# A nanobody against a hemerythrin-like protein

The starting design is a nanobody that lays its CDR1 and CDR3 loops across the helices of its target, a hemerythrin-like domain-containing protein from a Rhodocyclaceae bacterium. All structures and binding effects described here are computed, not measured.

Target sequence: MSASSTPTDRDALRRGIANLDDQHAQIASLAREAEYLARAGYTPALHRLLNELSLRLKEHFDDEEALLEALDYEQLAHHSEAHLALIENLAELLMGVTRGAAAALDVQRFISSQLTAHFLSGDAAVDSFFQRVLHHT

Starting binder: QVKLQESGGGLVQPGESLTLSCAVSVRFFKRINLGWYRQAPGKQREMVASISSDGTTDYLDSVKGRFTVSRDNTKNTVKLQMNSLKPEDTAIYYCNANLNVVGVNLDYWGQGTQVTVSS

The two are predicted to dock like this:
Amino acid sequence: MSASSTPTDRDALRRGIANLDDQHAQIASLAREAEYLARAGYTPALHRLLNELSLRLKEHFDDEEALLEALDYEQLAHHSEAHLALIENLAELLMGVTRGAAAALDVQRFISSQLTAHFLSGDAAVDSFFQRVLHHT
Amino acid sequence: QVKLQESGGGLVQPGESLTLSCAVSVRFFKRINLGWYRQAPGKQREMVASISSDGTTDYLDSVKGRFTVSRDNTKNTVKLQMNSLKPEDTAIYYCNANLNVVGVNLDYWGQGTQVTVSS
């Protein structure tokens, strides 16, 4: 008996990938609202939204990495390092905002430069991998 | 790649004890539900003991009070302490790990370790 198992059928995997995409949409919505609120400067509403964003990112990254591990994605270690860096940078930003040391511009730069870049380039490879797995499943 | 490796099986006399151990190589060990199953020749595999990610345990009625399952989230191991062993406990024992991720059921099995209780 093998020490590992294959993922479930194609339909279950397709739904799982769709659920990851739903998490992306939720994160994108939170990010857009955070950019908007940041234009007005530091507020408690911005702080709450950034905390929610942090929570949703961690949940999403954990789910994505668990699925990628199950599917034997070869670049998982590198991808996981990118996820950790984003989470750490957001945590540092939150500390700065809480202390009044970080400007609203820092929030906008994190979202536009770091978070968006990850989803555009880092996740393209993951999306291609998922499509290859679905095609062969 | 997720791997499960059992150890600790062997041949013992009735009333003796064994400890089975399973090393689980997975990034998200704390999220995983773990279990021990056994299969005797000519019989279906049956759940013996389980321990969920929150530490909740469950046992096959015939082993309650004799077997104890535990997990070590630091060493990524699950163990089965088997006391007062009986000949009917003779079987191949399998480690199992289970996690549901976004609706995808991830289910992993070890290769098994033989436990033989002589009569």
């Amino acid at each position: 008996m093998s020490a590992s198992s294959t993922p479930t059928d194609r339909d279950a995997l397709r739904r799982g990938i769709a659920n990851l995409d739903d998490q992306h949409a939720q994160i994108a919505s939170l990010a857009r609202e955070a950019e908007y609120l940041a234009r007005a400067g530091y507020t408690p509403a911005l702080h709450r939204l950034l905390n929610e964003l942090s929570l949703r990112l961690k949940e999403h990254f954990d789910d994505e990495e668990a699925l990628l591990e199950a599917l034997d994605y070869e670049q998982l270690a590198h991808h996981s390092e990118a996820h950790l860096a984003l989470i750490e940078n957001l945590a540092e930003l939150l500390m700065g905002v809480t202390r009044g040391a970080a400007a609203a511009l820092d929030v906008q730069r994190f979202i536009s430069s770091q978070l968006t870049a990850h989803f555009l380039s880092g996740d393209a490879a993951v999306d291609s991998f998922f499509q290859r797995v679905l095609h062969h499943t | 790649q997720v791997k499960l490796q059992e150890s600790g099986g062997g041949l013992v006399q009735p009333g003796e004890s064994l400890t089975l151990s399973c090393a689980v190589s997975v990034r998200f060990f704390k999220r995983i539900n773990l279990g021990w199953y056994r299969q005797a020749p000519g019989k279906q595999r049956e759940m013996v003991a389980s321990i969920s990610s929150d530490g909740t345990t469950d046992y096959l009625d015939s082993v309650k009070g004799r077997f104890t399952v535990s997990r070590d989230n630091t060493k990524n191991t699950v163990k089965l302490q088997m006391n007062s062993l009986k000949p009917e406990d003779t079987a191949i024992y399998y480690c199992n790990a289970n996690l549901n991720v976004v609706g995808v059921n991830l289910d992993y099995w070890g290769q098994g370790t033989q436990v033989t209780v002589s009569s």

Numbering is sequential along each chain rather than by an antibody scheme. Residues belong to the binder unless marked as the target's.

CDR1 faces an acidic stretch. Arg27 rests on target Glu69 and Leu76, with a backbone hydrogen bond to that glutamate. Phe28 covers target Asp62, Glu65 and Ala66, and Arg31 forms a salt bridge with target Asp63. In CDR3, Val101, Val102, Val104 and Leu106 present a nonpolar face to the helices, while Asp107 and Tyr108 meet the target's N-terminal tail.

Each mutant is built on and compared with the current lead, initially this design.

## CDR1 and the neighbouring CDR3 valines

Q: Does changing Phe28 to Val and Val101 to Trp make this a weaker binder?

A: Yes, it is predicted to be far weaker. Both original residues touch target Ala66, and the mutant cannot be placed reliably on the target. Shrinking one side chain while greatly enlarging the other may spoil their shared fit against the helix.

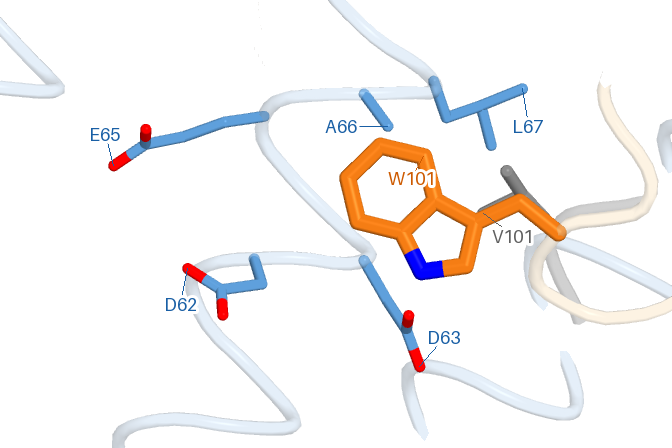
Val101 to Trp, overlaid on the earlier pose near target Asp63, Ala66 and Leu67, with the old side chain gray, the new one orange and target residues blue. Each close-up shows one of several predicted models, with close polar atoms joined by dashes; the text follows the consensus of the predictions, so the two can differ.

Q: Could you tell me whether Phe28 to Gln, Arg31 to Lys, Asp107 to Gly and Tyr108 to Leu improve affinity?

A: No, predicted affinity drops sharply. The substitutions affect both the contacts with the acidic stretch and those with target Ser4 and Ser5, and no dependable pose emerges. Losing aromatic surface and adding a flexible glycine could each contribute.

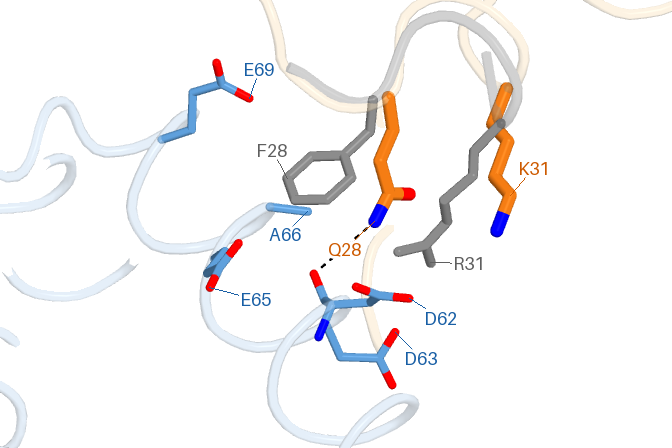
Phe28 to Gln and Arg31 to Lys beside target Asp62, Asp63, Glu65 and Ala66.

Q: Should I prioritize Phe28 to Pro with Phe29 to Leu when choosing binders to make?

A: No, computed binding falls steeply. Phe29 has no lasting target contact, but Phe28 lies directly on the helix. Proline restricts the backbone and removes its amide hydrogen, so a distorted CDR1 could explain why the mutant finds no clear position.

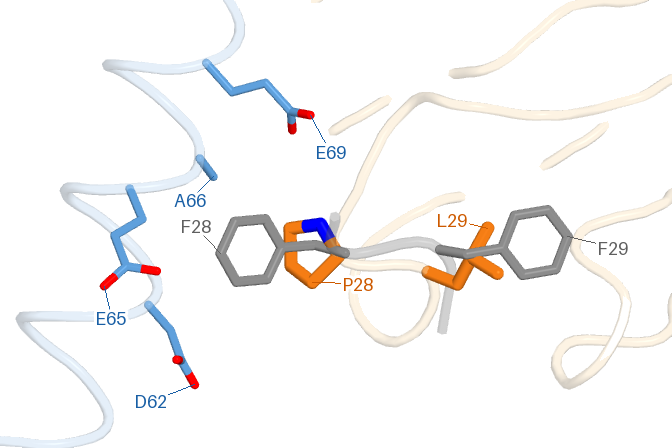
Phe28 to Pro and Phe29 to Leu, overlaid on the earlier pose near target Asp62, Glu65 and Ala66.

Q: After Val102 to Ala and Asn105 to Ser, does the binder attach better?

A: No, it is expected to attach much less well. Val102 nestles among target Gly16, Asn19, Leu20 and Asp63, whereas Asn105 only grazes target Thr8. The new pose is uncertain, but alanine plausibly leaves the valine's site underfilled.

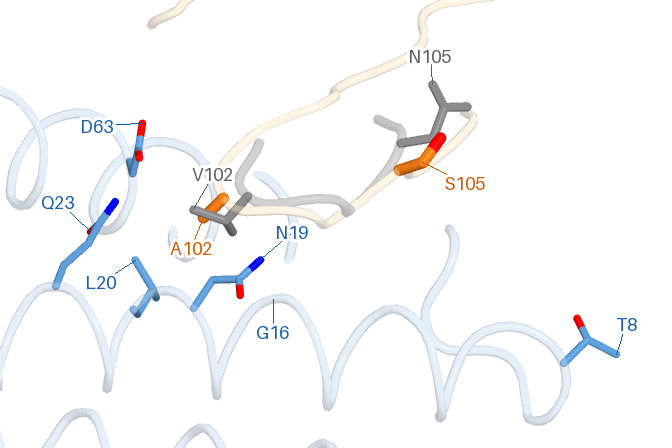
Val102 to Ala and Asn105 to Ser with target Thr8, Gly16, Asn19 and Leu20.

Q: Phe28 to Leu with Arg31 to Lys would impair recognition of the target. True?

A: Not true; predicted recognition improves, and this mutant becomes the current lead. Leu28 keeps contact with target Asp62 and Ala66 but leaves target Glu65, and the salt bridge from position 31 moves from target Asp63 to Asp62. The pose shifts, with Arg27 gaining a salt bridge to target Glu65 and Asp107 losing its backbone hydrogen bond to target Ser5.

The smaller leucine may let the charges pair more comfortably, though neither substitution can be credited alone. Lys31 also appears in the much poorer Gln28 mutant, so it does not guarantee a gain.

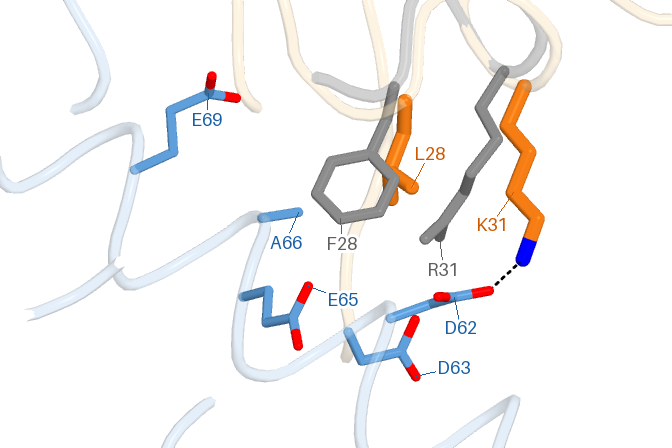
Phe28 to Leu and Arg31 to Lys beside target Asp62, Asp63, Glu65 and Ala66.

## CDR3 and the surroundings of target Glu69

Q: Do Val102 to His, Asn105 to Asp, Asp107 to His and Tyr108 to Asp weaken binding?

A: Yes, modelled binding is far weaker. In the current lead, Asn105 and Asp107 make no steady contact, while Tyr108 rests on target Met1. The mutant has no convincing pose. Histidine may fit poorly in the valine's site, and added negative charge may be unwelcome near an acidic surface.

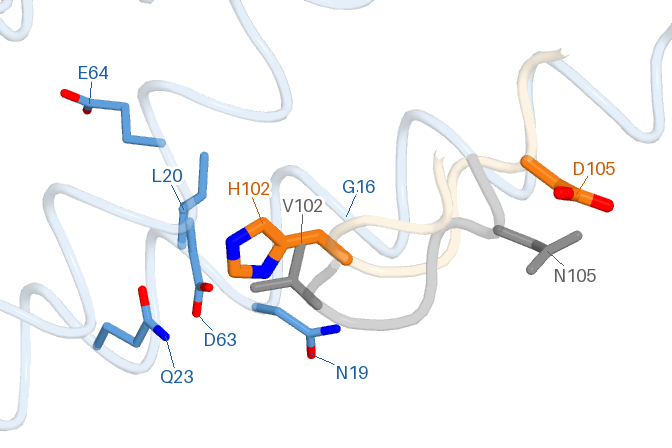
Val102 to His and Asn105 to Asp near target Asn19, Leu20, Asp63 and Glu64.

Q: Can you tell me whether Val26 to Ala with Ile32 to Tyr improves affinity?

A: Yes, predicted affinity improves, and both substitutions are carried forward. Position 26 just brushes target Glu69 before and after. Tyr32 now brushes it too, where isoleucine had no stable contact, while Arg27 loses its salt bridge to target Glu65. These contacts do not explain the gain.

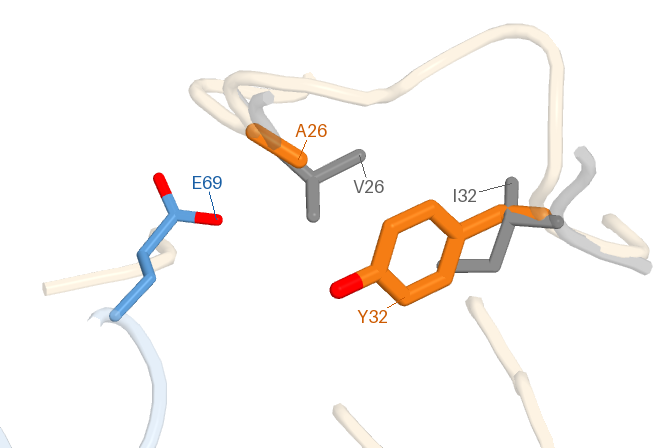
Val26 to Ala and Ile32 to Tyr beside target Glu69.

Q: Should I prioritize Arg27 to Gln with Tyr108 to Asp?

A: No, expected binding falls a long way. Arg27 now hydrogen-bonds to target Ser80 as well as contacting target Glu69 and Leu76, while Tyr108 only skims the target. The mutant's placement is unresolved. Both substitutions make the binder more negative, which probably suits this site poorly, and glutamine lacks arginine's reach.

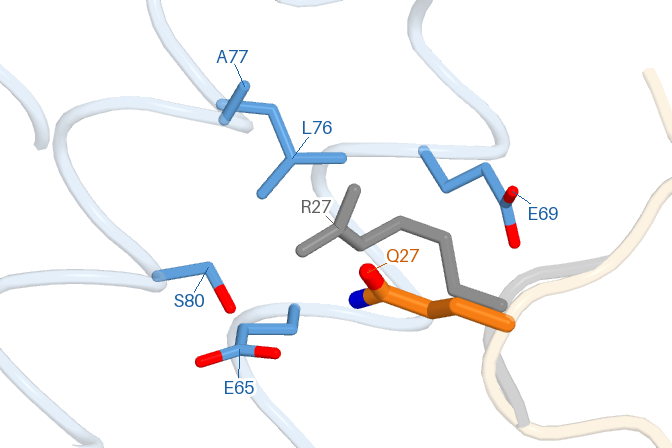
Arg27 to Gln, overlaid on the earlier pose near target Glu69, Leu76 and Ser80.

Q: With Arg27 to Tyr, Leu28 to Arg, Val101 to Ala and Gly103 to Pro, does the binder attach better?

A: No, it is predicted to attach far less well. No trustworthy pose shows whether the new arginine can stand in for the old one. Alanine offers target Asp63 and Ala66 less surface than Val101 does, and proline may bend CDR3 where Gly103 approaches target Asn19.

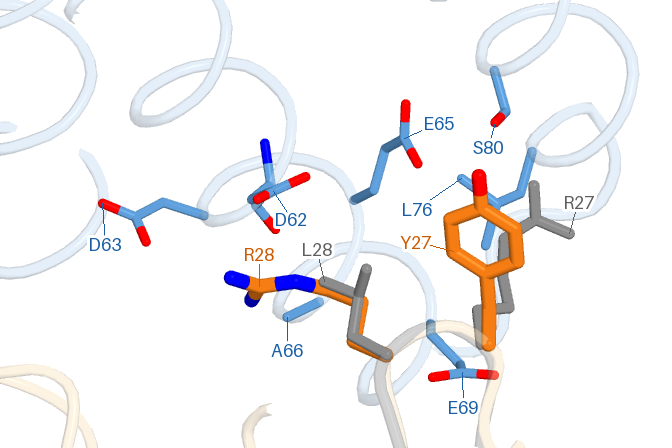
Arg27 to Tyr and Leu28 to Arg, overlaid on the earlier pose near target Asp62, Ala66, Glu69 and Leu76.

Q: Ala26 to Glu, Arg27 to Val, Leu28 to Ile and Tyr32 to Trp would impair recognition. True?

A: True, computed recognition is severely impaired. Ala26, Arg27 and Tyr32 all lie by target Glu69, so adding a carboxylate while removing the arginine could create repulsion there. Without a reliable mutant pose, this remains an inference.

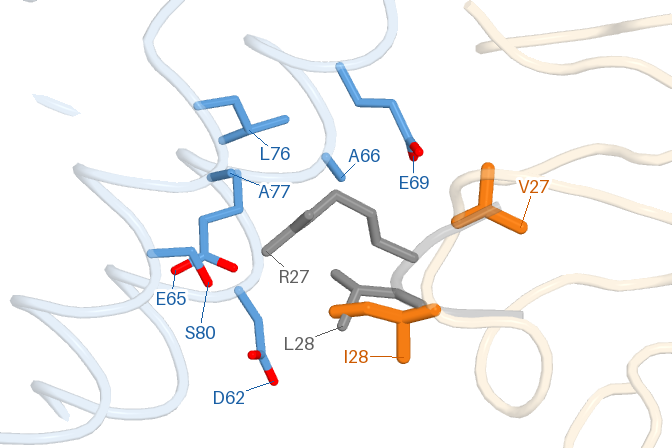
Arg27 to Val and Leu28 to Ile, overlaid on the earlier pose near target Asp62, Ala66, Glu69 and Leu76.

## Both loops along the target helices

Q: Do Ala26 to Ser, Arg27 to Ser, Val102 to His and Tyr108 to Lys make a weaker binder?

A: Yes, a far weaker one by prediction. Serine is probably too short to reproduce Arg27's contacts with target Leu76 and Ser80, and histidine again replaces the valine beside target Leu20. No settled pose results, even though Lys108 restores the lost charge, which suggests that net charge alone is not enough.

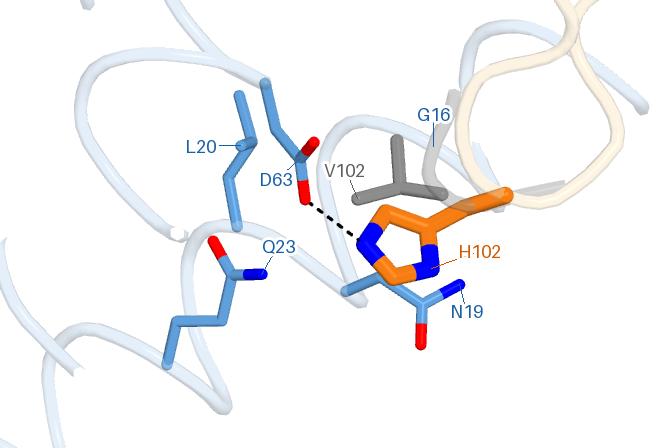
Val102 to His among target Gly16, Asn19, Leu20, Gln23 and Asp63.

Q: Would you say that Leu28 to Thr, Lys31 to Gln, Leu99 to Gly and Val104 to Trp improve affinity?

A: No, modelled affinity drops greatly. Glutamine cannot keep Lys31's salt bridge with target Asp62, and threonine offers less nonpolar surface next to it. Tryptophan may crowd Val104's place on target Leu67, while glycine at 99, a marginal contact, may loosen CDR3. The pose is too uncertain to check these ideas.

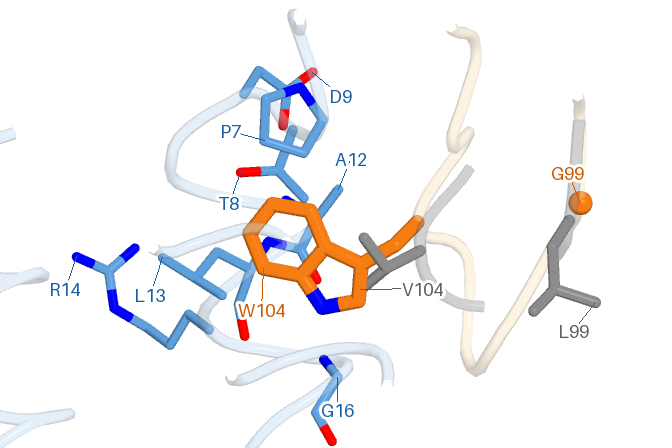
Val104 to Trp and Leu99 to Gly, overlaid on the earlier pose near target Pro7, Ala12, Leu13 and Gly16.

Q: Should I give priority to Arg27 to Trp with Leu28 to Ile?

A: No, predicted binding falls heavily. The mutant has no well-defined position on the target. Tryptophan brings bulk without positive charge to the site by target Glu69. Isoleucine branches closer to the backbone than leucine and may sit less easily on target Asp62 and Ala66.

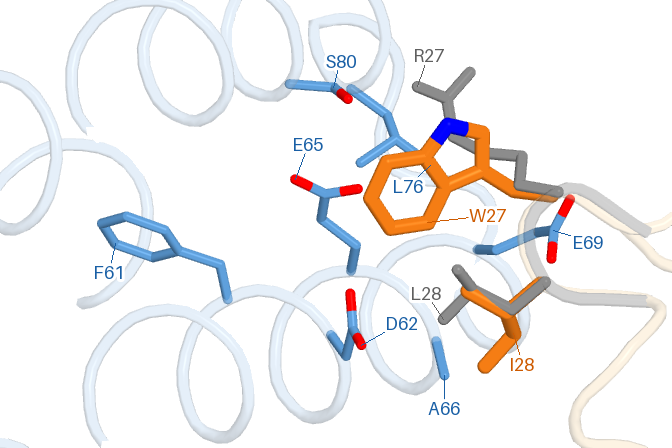
Arg27 to Trp and Leu28 to Ile, overlaid on the earlier pose near target Asp62, Ala66, Glu69 and Leu76.

Q: After Ala26 to Val, Asn33 to Thr, Asn105 to Ser and Leu106 to Phe, does the binder attach better?

A: No, it is expected to attach less well. Leu106 touches target Pro7, Ala66 and Ala70, whereas Phe106 spreads over target Thr6, Pro7, Leu67, Ala70 and Leu71, and Leu99 takes up target Ala66. The other substituted positions make little or no contact. However, Lys31 loses its salt bridge and framework Val2 leaves target Glu69, so broader local packing may come at a cost elsewhere.

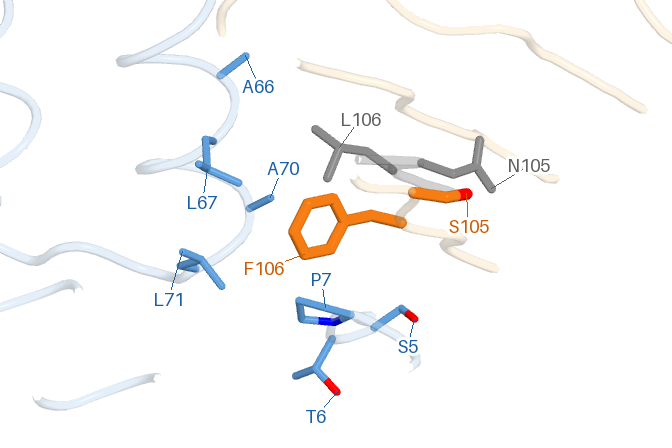
Leu106 to Phe and Asn105 to Ser with target Thr6, Pro7, Leu67, Ala70 and Leu71.

Q: Ser53 to Gly with Val102 to Leu would impair recognition. True?

A: Not true; computed recognition improves, and this becomes the current lead. Leu102 keeps the backbone hydrogen bond to target Asn19 and the packing on target Asn19, Leu20 and Asp63, while exchanging target Gly16 for Gln23. Val101 moves from target Ala66 to Leu67.

A longer aliphatic side chain may fill this site better, consistent with the poor alanine and histidine mutants. Position 53 in CDR2 has no steady contact either way, but an indirect contribution cannot be excluded.

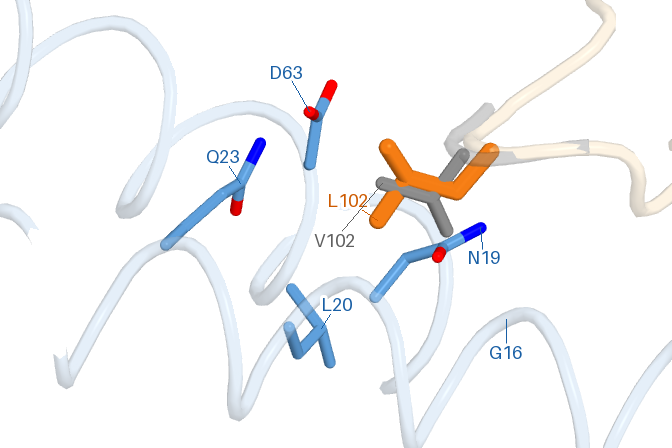
Val102 to Leu among target Gly16, Asn19, Leu20, Gln23 and Asp63.

Q: Do Ala26 to Leu, Phe29 to Ile, Lys30 to His and Thr56 to Ile weaken binding?

A: No, predicted binding is stronger, and these substitutions are kept. Position 26 still only grazes target Glu69, and the others have no consistent contact before or after. Tyr108 gains packing on target Ser4, but the contacts offer little explanation beyond that.

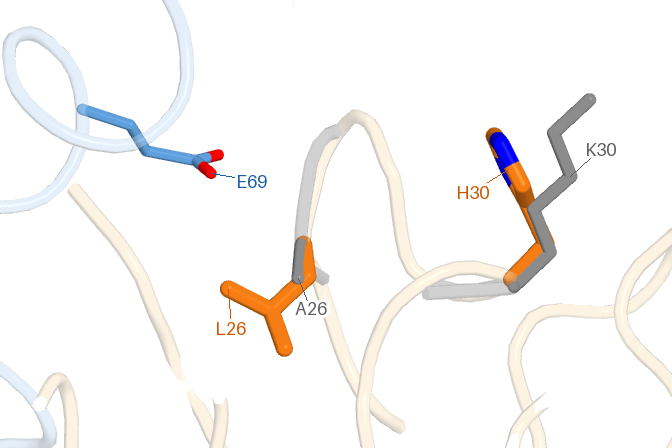
Ala26 to Leu and Lys30 to His with target Glu69.

## The whole interface

That last mutant is the best design overall, with a confidently modelled interface and far better predicted binding than the start. It differs from the start by carrying Leu26, Leu28, Ile29, His30, Lys31, Tyr32, Gly53, Ile56 and Leu102.

Final binder: QVKLQESGGGLVQPGESLTLSCAVSLRLIHKYNLGWYRQAPGKQREMVASISGDGITDYLDSVKGRFTVSRDNTKNTVKLQMNSLKPEDTAIYYCNANLNVLGVNLDYWGQGTQVTVSS

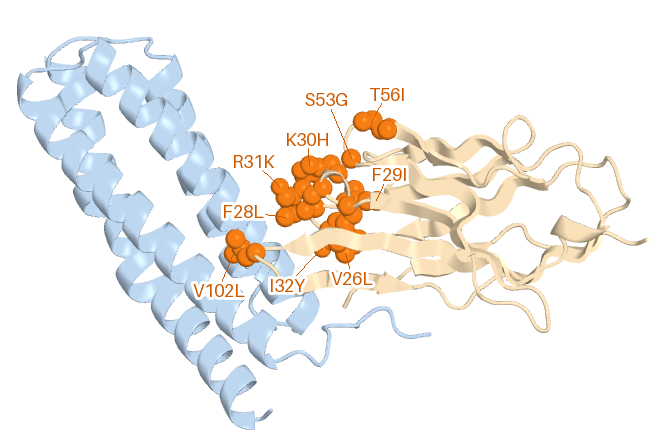
The final complex, with the target pale blue, the binder pale orange and side chains that differ from the start as orange spheres.

Every mutant combines substitutions, so preferences at single positions are inferred. In CDR1, the predictions favor Arg27 across target Glu69, Leu76 and Ser80, with leucine at 28 and a positive residue at 31, here lysine, meeting target Asp62.

In CDR3, they favor medium-sized aliphatic side chains: leucine at 102 against target Asn19, Leu20 and Gln23, valines at 101 and 104 on target Leu67, and leucine at 106 over target Ala66 and Ala70. Asp107, Tyr108 and framework Gln111 line the target's tail.

The predictions discourage combinations that replace Arg27, make the binder more negative, put proline in these loops, or exchange CDR3's aliphatic contacts for alanine or bulky rings.